# A nanobody against the strands and loops of an ArsR family regulator

An exposed patch of beta strands poses a mixed chemical problem. A binder has to cover small nonpolar side chains while accommodating the backbone groups and charges among them, which give up water when buried. Here the patch belonged to an ArsR family transcriptional regulator from Pseudomonadota, and the sequence may represent only one domain of it.

Target sequence: MSIERIIQEEARLTILKELMKQPNKALTSEAVRRFLLDFLLIDKPREWVEAQFQYLADLAAVDVIPAGTVKIARLTERGELHLSGHVSIAGVQRPGRV

Starting nanobody: QLQLVESGGGLVQAGGSMRLSCAASGSGSTFASGWHRQAPGKQRELVAAIWDDLPYYDDSVKGRFTISRDNTKNTVYLQMNSLKVEDTAVYYCARSVFEGGGWVSYWGQGTQVTVSS

Predicted structure:
């Protein structure tokens, strides 16, 4: 597995986890970009983050809502089920992995 | 269809304050509202956004700008305090609206904010 694929799969799991923590289960692509940089040291542009949003949306793990110059991801029930281990979403790191 | 009308821009001295308003008319379910700015020679960038009463701010404006909304007037505000010359830009409001089976962004026409030293 390539380094880039490992980073993508980790970022996708992190996105679902951070969405779950929000009162409304949603974050902007800019807020996610900063979180990934500050806490995971993943320094990727917002366009890369929005590509991860689209990947997750294609697999019904999030909804993507345009918000001017950014996009908002909102966690779906299927995304929550991945976090609880009840479904396995391809290309997303498994929850509870050490 | 949603129409957004911005107001409140103009000239202000550095250190001053200004409030921008974005009134919306029309129908549609709004999820998020935000303010964006475009300085000369730069791309339009997010300044502040609000959804479900949860504000988000760009680091360059934290502690100086406040986004709020008045749902009874269908209006979103940007209170700008401690203005700096680098805040000079055209400010645009935007809203995310669900219509026609999908989400779309609507934009205002923009209002100039000029901060003089």
């Amino acid at each position: 597995m390539s380094i880039e694929r490992i980073i993508q799969e980790e970022a996708r799991l992190t996105i679902l986890k951070e969405l779950m923590k929000q009162p409304n289960k949603a974050l902007t692509s800019e807020a996610v970009r900063r979180f990934l940089l500050d806490f995971l040291l993943i320094d990727k542009p917002r366009e890369w983050v929005e590509a991860q949003f689209q990947y997750l949306a294609d697999l019904a793990a999030v909804d993507v809502i345009p918000a001017g110059t950014v996009k908002i991801a909102r966690l779906t029930e299927r995304g929550e089920l991945h976090l609880s281990g009840h479904v396995s979403i391809a290309g997303v790191q498994r929850p509870g992995r050490v | 269809q949603l129409q957004l009308v911005e107001s409140g821009g103009g000239l202000v001295q550095a250190g001053g304050s200004m409030r921008l308003s974005c009134a919306a008319s029309g129908s549609g379910s709004t999820f998020a509202s935000g303010w964006h700015r475009q300085a000369p020679g730069k791309q339009r960038e997010l300044v502040a956004a609000i959804w479900d009463d949860l504000p988000y701010y760009d680091d360059s404006v934290k502690g100086r700008f406040t986004i709020s909304r008045d749902n009874t007037k269908n209006t979103v505000y940007l209170q700008m305090n401690s203005l700096k010359v680098e805040d000079t830009a055209v400010y645009y409001c935007a809203r995310s609206v669900f219509e026609g089976g999908g989400w779309v962004s609507y934009w205002g026409q923009g209002t100039q904010v000029t901060v003089s030293s």

All structures and outcomes described here were computed predictions, and none was measured in an experiment.

In the starting model, binder framework residues His36, Arg44, Leu46 and Trp107 gathered around target Gly68, Thr69 and Val70. The binder's Phe31 and Trp103 covered target Ile65, its Trp51 lay on target Ala26 and Ile72, and its Asp59 formed a salt bridge with target Arg34. Each round altered the current lead, meaning the best design so far, and every substitution was in the binder.

## The CDR2 rim and the flanks of CDR3

Round 1 changed Leu54 to Arg in CDR2, where the leucine had rested against target Pro23. The predicted effect was negative. The variant could not be placed reliably on the target, so its contacts were unknown. A long, charged side chain was probably a poor partner for the nonpolar proline ring.

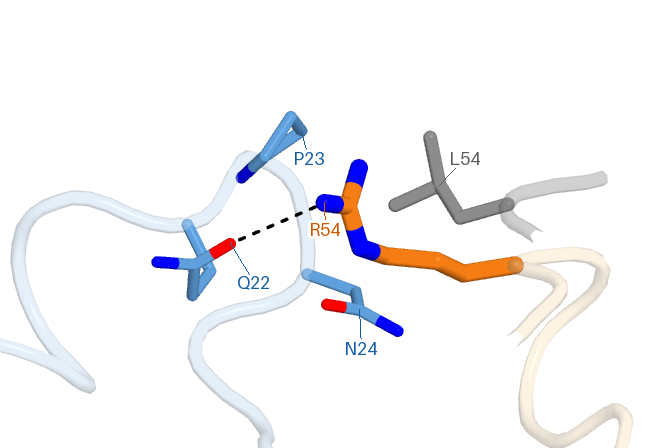
Leu54 to Arg, with the old side chain in gray, the new one in orange, and target Gln22, Pro23 and Asn24 in blue. Only one of the repeated predictions is pictured each time, with dashes for its possible hydrogen bonds; some don't hold up in repeat predictions, and the text doesn't count them.

In round 2, Ser96 to Gly altered a CDR3 residue that hydrogen-bonded to the backbone of target Pro66. The result was a far poorer predicted binder, with no dependable binding position. Glycine lacks the hydroxyl and also loosens the chain, and either change could have contributed.

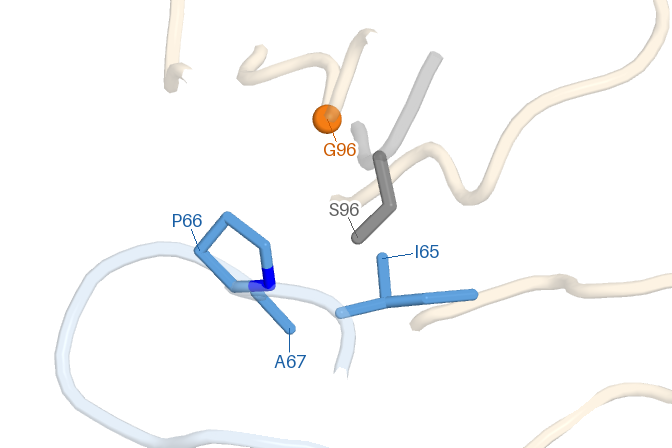
Ser96 to Gly beside target Ile65, Pro66 and Ala67.

Round 3 tried Ser105 to Pro in CDR3, where the serine only grazed target Pro66, Ala67 and Gly68. This had a negative predicted effect and left the complex uncertain. With so little contact to lose, the cause may have been proline's rigid ring and missing backbone NH, which can distort a loop.

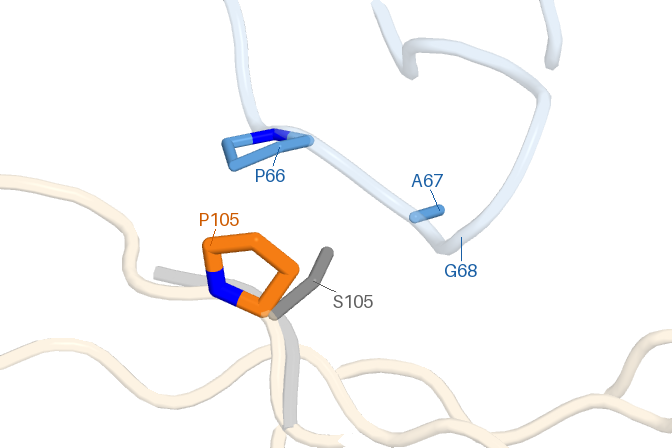
Ser105 to Pro, laid onto the earlier pose, near target Pro66, Ala67 and Gly68.

Round 4 combined Ala32 to Asp in CDR1 with Ala94 to Lys and Ser105 to Ala in CDR3. The old residues had lightly brushed target Ile72, Gly68 and the Pro66 to Gly68 stretch, respectively. The predicted effect was strongly negative, and no trustworthy pose emerged. Larger, charged groups may have fitted badly beside this uncharged surface, although no single substitution could be blamed.

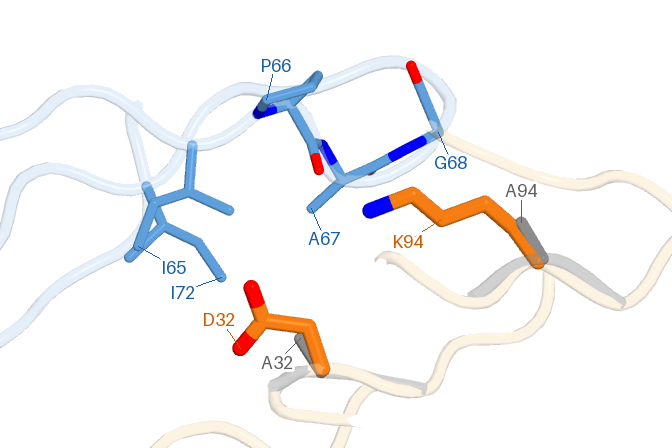
Ala32 to Asp and Ala94 to Lys, laid onto the earlier pose, near target Ile65 through Gly68 and Ile72.

## CDR1 and CDR2 over the strands

Round 5 brought together Ser29 to Arg, Trp51 to Tyr and Tyr56 to Val. Ser29, in CDR1, had no lasting target contact. In CDR2, Trp51 covered target Ala26 and Ile72, and Tyr56 just reached target Thr28. The variant was a much poorer predicted binder whose placement was unresolved. Shrinking two aromatic residues at once plausibly left the strands poorly covered.

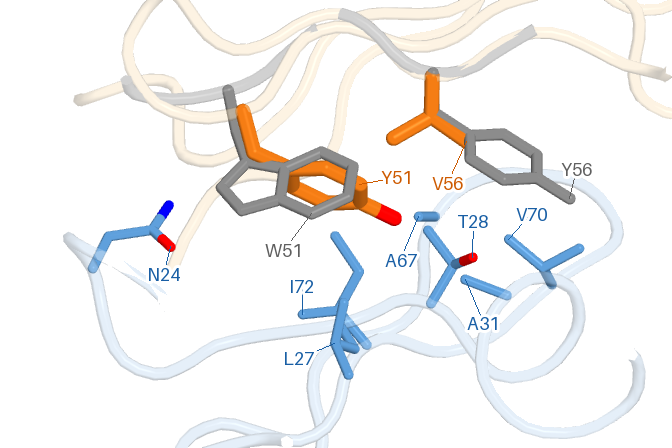
Trp51 to Tyr and Tyr56 to Val, laid onto the earlier pose, with target residues including Thr28, Val70 and Ile72.

Round 6 made Asp52 to Ser, Leu54 to Gln and Tyr56 to Trp, all in CDR2. Leu54 had leaned on target Pro23, while Asp52 and Tyr56 skimmed target Asn24 and Thr28. A large negative predicted effect followed, without a reliable structure to explain it. The lost charge, the more polar rim and the bulkier ring were all possible causes. The starting design remained the current lead.

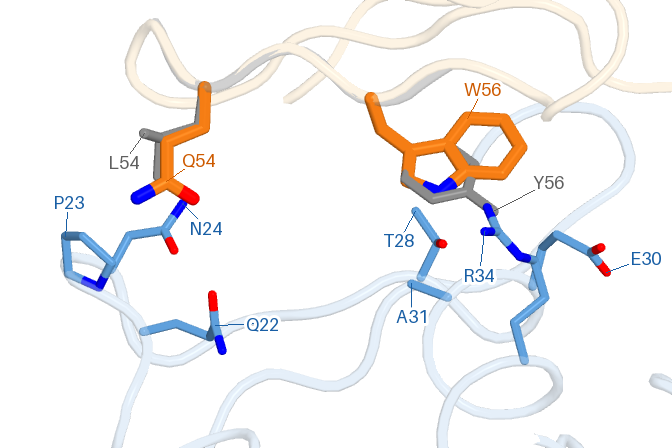
Tyr56 to Trp and Leu54 to Gln, laid onto the earlier pose, with target residues including Pro23, Asn24, Thr28 and Arg34.

Round 7 introduced Ser29 to Ile, Leu54 to Ile and, in CDR3, Val104 to Leu. Of the old residues, only Leu54 had a steady partner, target Pro23. The predicted effect was positive, and all three substitutions passed into the current lead. Ile54 lay against target Asn24, while Ile29 and Leu104 made no persistent contact. Binder Ala32 also gained contact with target Ala67, and binder Tyr56 with target Thr28. Isoleucine's different branching may have seated CDR2 better, but the three effects could not be separated.

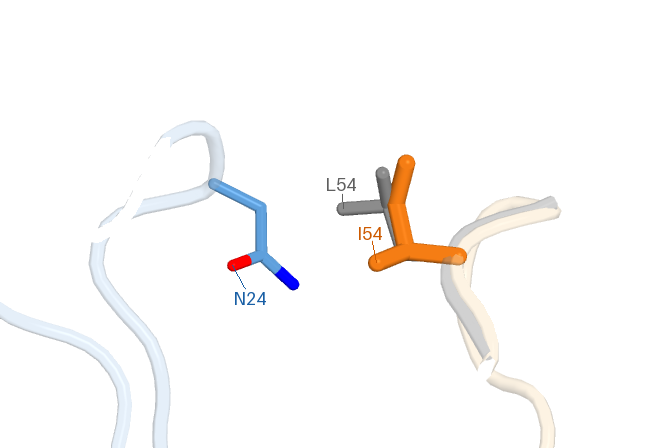
Leu54 to Ile beside target Asn24, with the old binder laid onto the new pose.

In round 8, Phe31 to Tyr added a hydroxyl to the CDR1 ring that sat on target Ile65. This gave a better predicted binder, which became the current lead. Tyr31 reached both target Ile65 and Ile72. Binder Asp52 settled against target Asn24, and binder Ser105 hydrogen-bonded to the backbone of target Pro66 and Gly68. The Ala32 and Tyr56 contacts gained in round 7 disappeared, and Ser96 lost its packing on target Pro66 while keeping the hydrogen bond. The benefit probably came from adjustments spread across the interface.

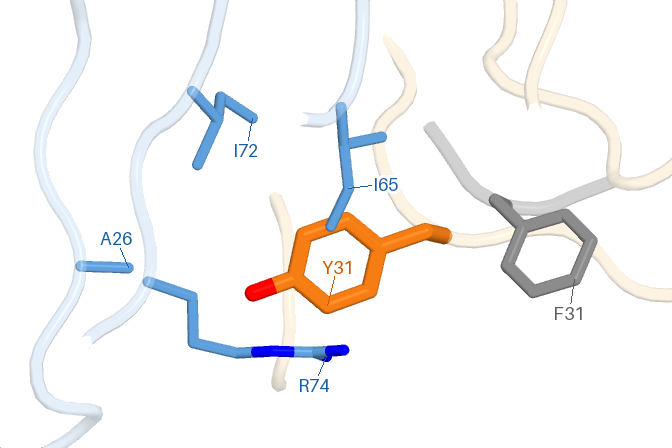
Phe31 to Tyr among target Ala26, Ile65, Ile72 and Arg74.

## The polar contacts of CDR2 and CDR3

Round 9 combined Trp51 to Asn, Ser96 to Phe and Ser105 to Tyr. The tryptophan had spanned target Ala26, Thr28 and Ile72. Both serines bonded to the target backbone at Pro66, and Ser105 also did so at Gly68. The predicted effect was sharply negative, and the variant found no convincing position. It likely suffered both from lost cover over the strands and from bulky rings where small hydrogen-bond donors had fitted.

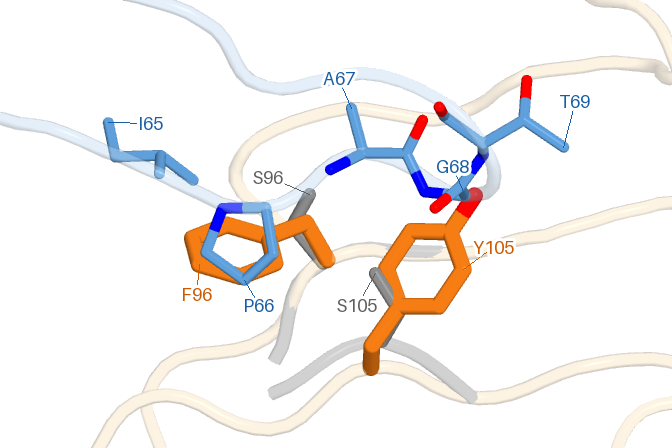
Ser105 to Tyr and Ser96 to Phe, laid onto the earlier pose, along target Ile65 through Thr69.

Round 10 tried Trp51 to Tyr, Asp52 to Leu and Ser105 to Pro. These residues had supplied, in turn, the strand packing, the contact with target Asn24 and the bonds to target Pro66 and Gly68. A far poorer predicted binder resulted, with no dependable pose. Proline at 105 had already been unfavorable alone in the starting design, so it probably bore part of the cost.

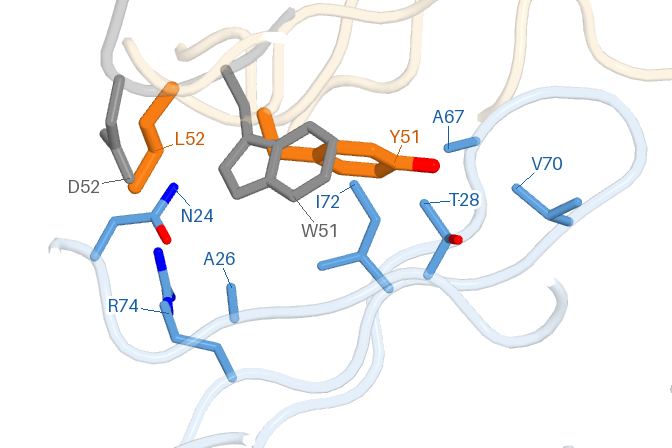
Trp51 to Tyr and Asp52 to Leu, laid onto the earlier pose, with target residues including Asn24, Ala26, Ile72 and Arg74.

Round 11 changed only Asp52 to Ala, trimming the side chain that met target Asn24. The predicted effect was large and negative. Ala52 had no stable contact, and binder Trp51 left target Thr28 while gaining target Ile65 and Arg74. Binder Tyr31 lost target Ile72 and binder Ile54 lost target Pro23, although binder Ala32 regained target Ala67. The aspartate seemed to help position its neighbors as well as making its own contact.

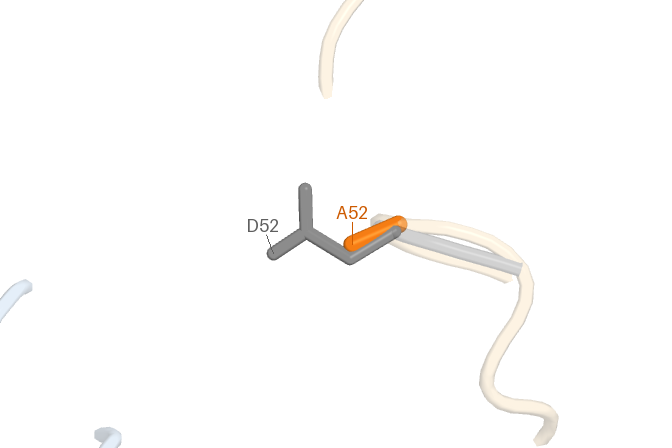
Asp52 to Ala, with the old binder laid onto the new pose and no target residue close enough to be drawn.

In round 12, Asp52 to His put a ring in place of the same carboxylate beside target Asn24. The variant was a much poorer predicted binder and could not be confidently placed. Hydrogen-bonding ability alone was apparently insufficient, suggesting that aspartate's charge or compact shape mattered.

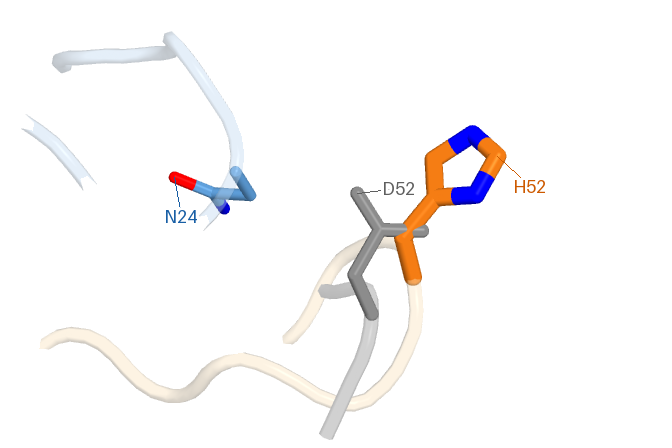
Asp52 to His beside target Asn24.

Round 13 made Asp52 to Glu, Tyr56 to Leu and Ser105 to Gly. In the current lead, Asp52 touched target Asn24, Tyr56 rested on target Ala31, and Ser105 bonded to the target backbone. Together the substitutions had a negative predicted effect. The nanobody shifted, with Glu52 forming a salt bridge to target Arg74 and Leu56 lying across target Ala26, Leu27, Thr28 and Ile72. Binder His36 gained hydrogen bonds to the target backbone. However, Gly105 made no steady contact, binder Tyr31 lost target Ile72, binder Trp51 lost target Ala26, and binder Leu46 lost a backbone bond to target Thr69. These losses may have outweighed the attractive new contacts.

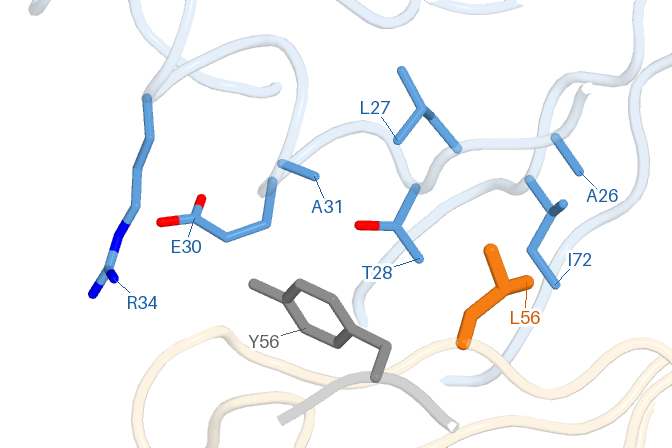
Tyr56 to Leu with target residues including Ala26, Leu27, Thr28, Ala31 and Ile72.

Round 14 tested Ser96 to Val at the hydrogen bond to the backbone of target Pro66. The predicted effect was strongly negative, and the binding geometry was left in doubt. Valine's side chain cannot donate that bond, and its branch may also have crowded the target strand.

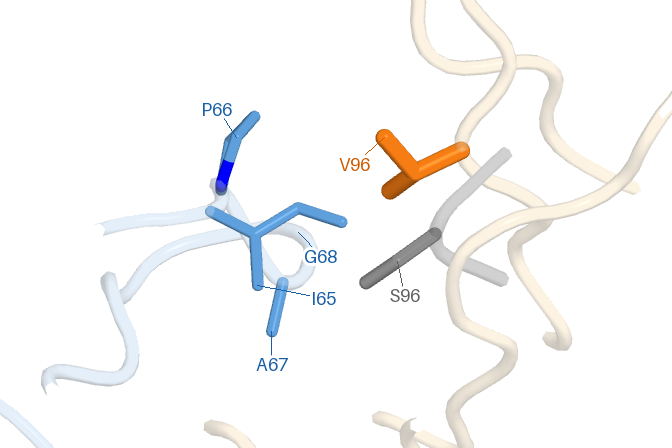
Ser96 to Val near target Ile65, Pro66, Ala67 and Gly68.

Round 15, Ser96 to Ala, removed just the hydroxyl that reached target Pro66. This produced a far poorer predicted binder with no reliable placement. Alanine brings neither valine's bulk nor glycine's flexibility, so the missing hydrogen bond was the simplest explanation for all three single substitutions.

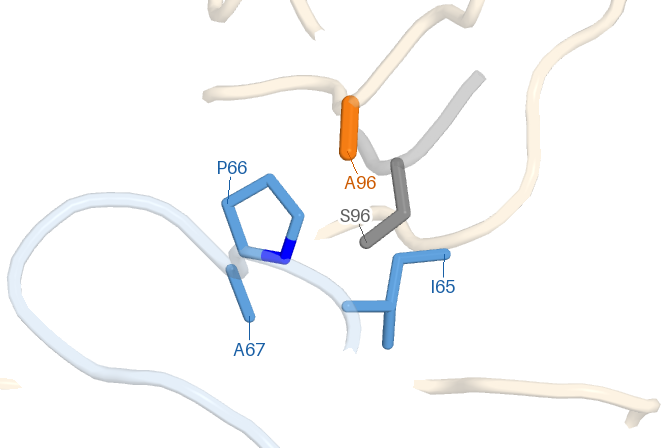
Ser96 to Ala near target Ile65, Pro66 and Ala67.

## The strand-facing side of CDR2

In round 16, Tyr56 to Phe removed the hydroxyl from the ring that rested on target Ala31. The predicted effect was strongly positive, and this variant became the current lead. The pose shifted, placing Phe56 on target Ala26, Thr28 and Ile72. Binder Trp51 left target Ala26 and gained target Ile65 and Arg74, while binder Ala32 met target Ala67. Binder Tyr31 gave up both target isoleucines. In this arrangement, binder Asp52 paired with target Arg74 and binder Asp58 with target Arg34. Without a hydroxyl needing water or a partner, the ring could presumably settle onto the largely nonpolar patch.

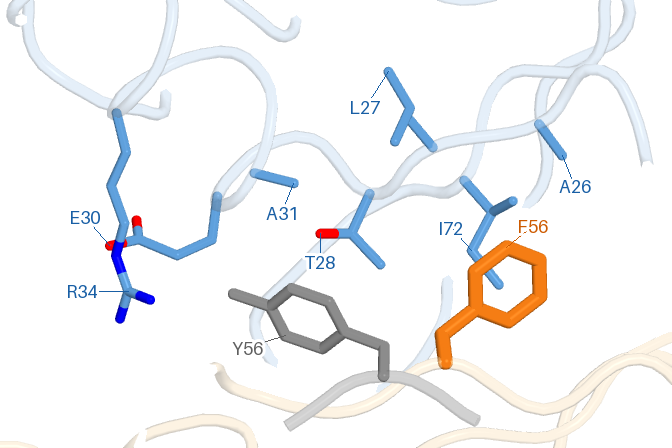
Tyr56 to Phe with target residues including Ala26, Thr28, Ala31 and Ile72.

Round 17 tried Trp51 to Tyr alone, where the indole now covered target Ile65, Ile72 and Arg74. The outcome was a poorer predicted binder. Tyr51 kept those partners and added target Ala26, but binder Phe56 traded target Ile72 for Leu27, and the salt bridges from binder Asp52 and Asp58 were lost. The larger indole may have held CDR2 in a position that suited its neighbors.

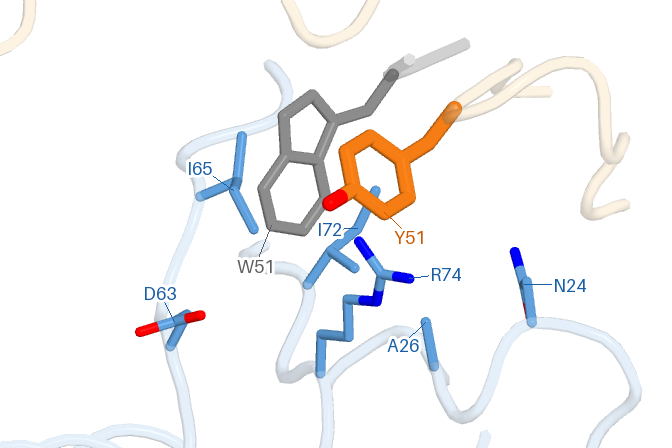
Trp51 to Tyr with target residues including Ala26, Ile65, Ile72 and Arg74.

Round 18 changed Phe56 to Ile, replacing the ring on target Ala26, Thr28 and Ile72. The predicted effect was heavily negative. Ile56 kept target Ala26 and Ile72 but missed Thr28. Binder Ala32 lost target Ala67, and binder Asp59 lost its salt bridge to target Arg34. New contacts from binder Trp51 to target Asp63 and from the binder's Pro55 backbone to target Asn24 did not compensate. The patch appeared to favor the reach of a flat ring over nonpolar bulk alone.

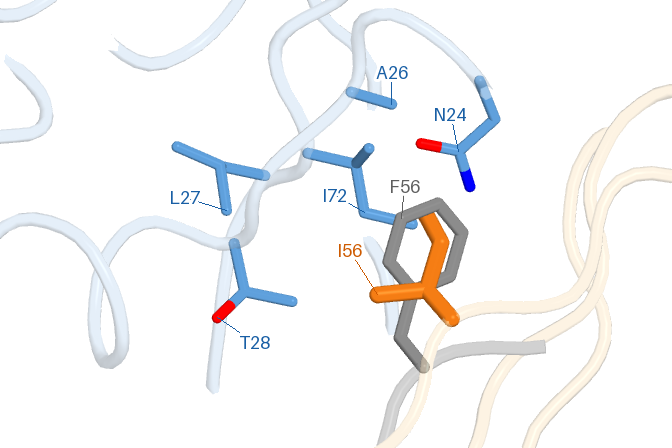
Phe56 to Ile among target Asn24, Ala26, Leu27, Thr28 and Ile72.

## The whole interface

The best design was the lead from round 16, a far better predicted binder than the start. It carried Ser29 to Ile, Phe31 to Tyr, Leu54 to Ile, Tyr56 to Phe and Val104 to Leu.

Final sequence: QLQLVESGGGLVQAGGSMRLSCAASGSGITYASGWHRQAPGKQRELVAAIWDDIPFYDDSVKGRFTISRDNTKNTVYLQMNSLKVEDTAVYYCARSVFEGGGWLSYWGQGTQVTVSS

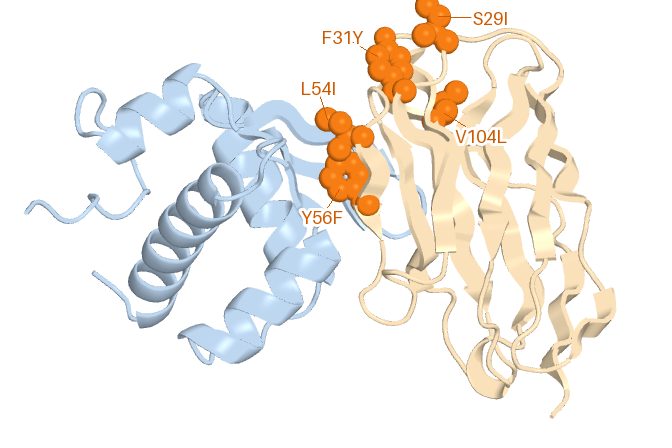
The final complex, with the target in pale blue, the binder in pale orange and the side chains that differ from the start as orange spheres.

The predictions favored aromatic cover of the target's strands, with Phe at binder position 56 over target Ala26, Thr28 and Ile72, and Trp at 51 over target Ile65, Ile72 and Arg74. They also favored short, specific polar side chains: Ser at 96 for the backbone of target Pro66, and Asp at 52, which ended up paired with target Arg74. Nonpolar Ile suited position 54, though it was tested only alongside other substitutions. Tyr was preferred to Phe at 31, but its contacts did not survive the later shift.

The rest of the modelled interface relied largely on residues that were never varied. Binder His36, Arg44, Leu46 and Trp107 held target Gly68 through Val70, binder Trp103 covered target Ile65 and Pro66, and binder Asp58 and Asp59 paired with target Arg34.

The predictions argued against losing the hydroxyl at binder position 96, placing Ala or His at 52, shrinking the ring at 51, and using Arg at 54 or Pro at 105. At 56 they disfavored both a hydroxyl on the ring and a branched isoleucine in its place. Overall, they favored a hydroxyl where the target offered backbone to accept it, and a plain ring over the patch around target Ala26.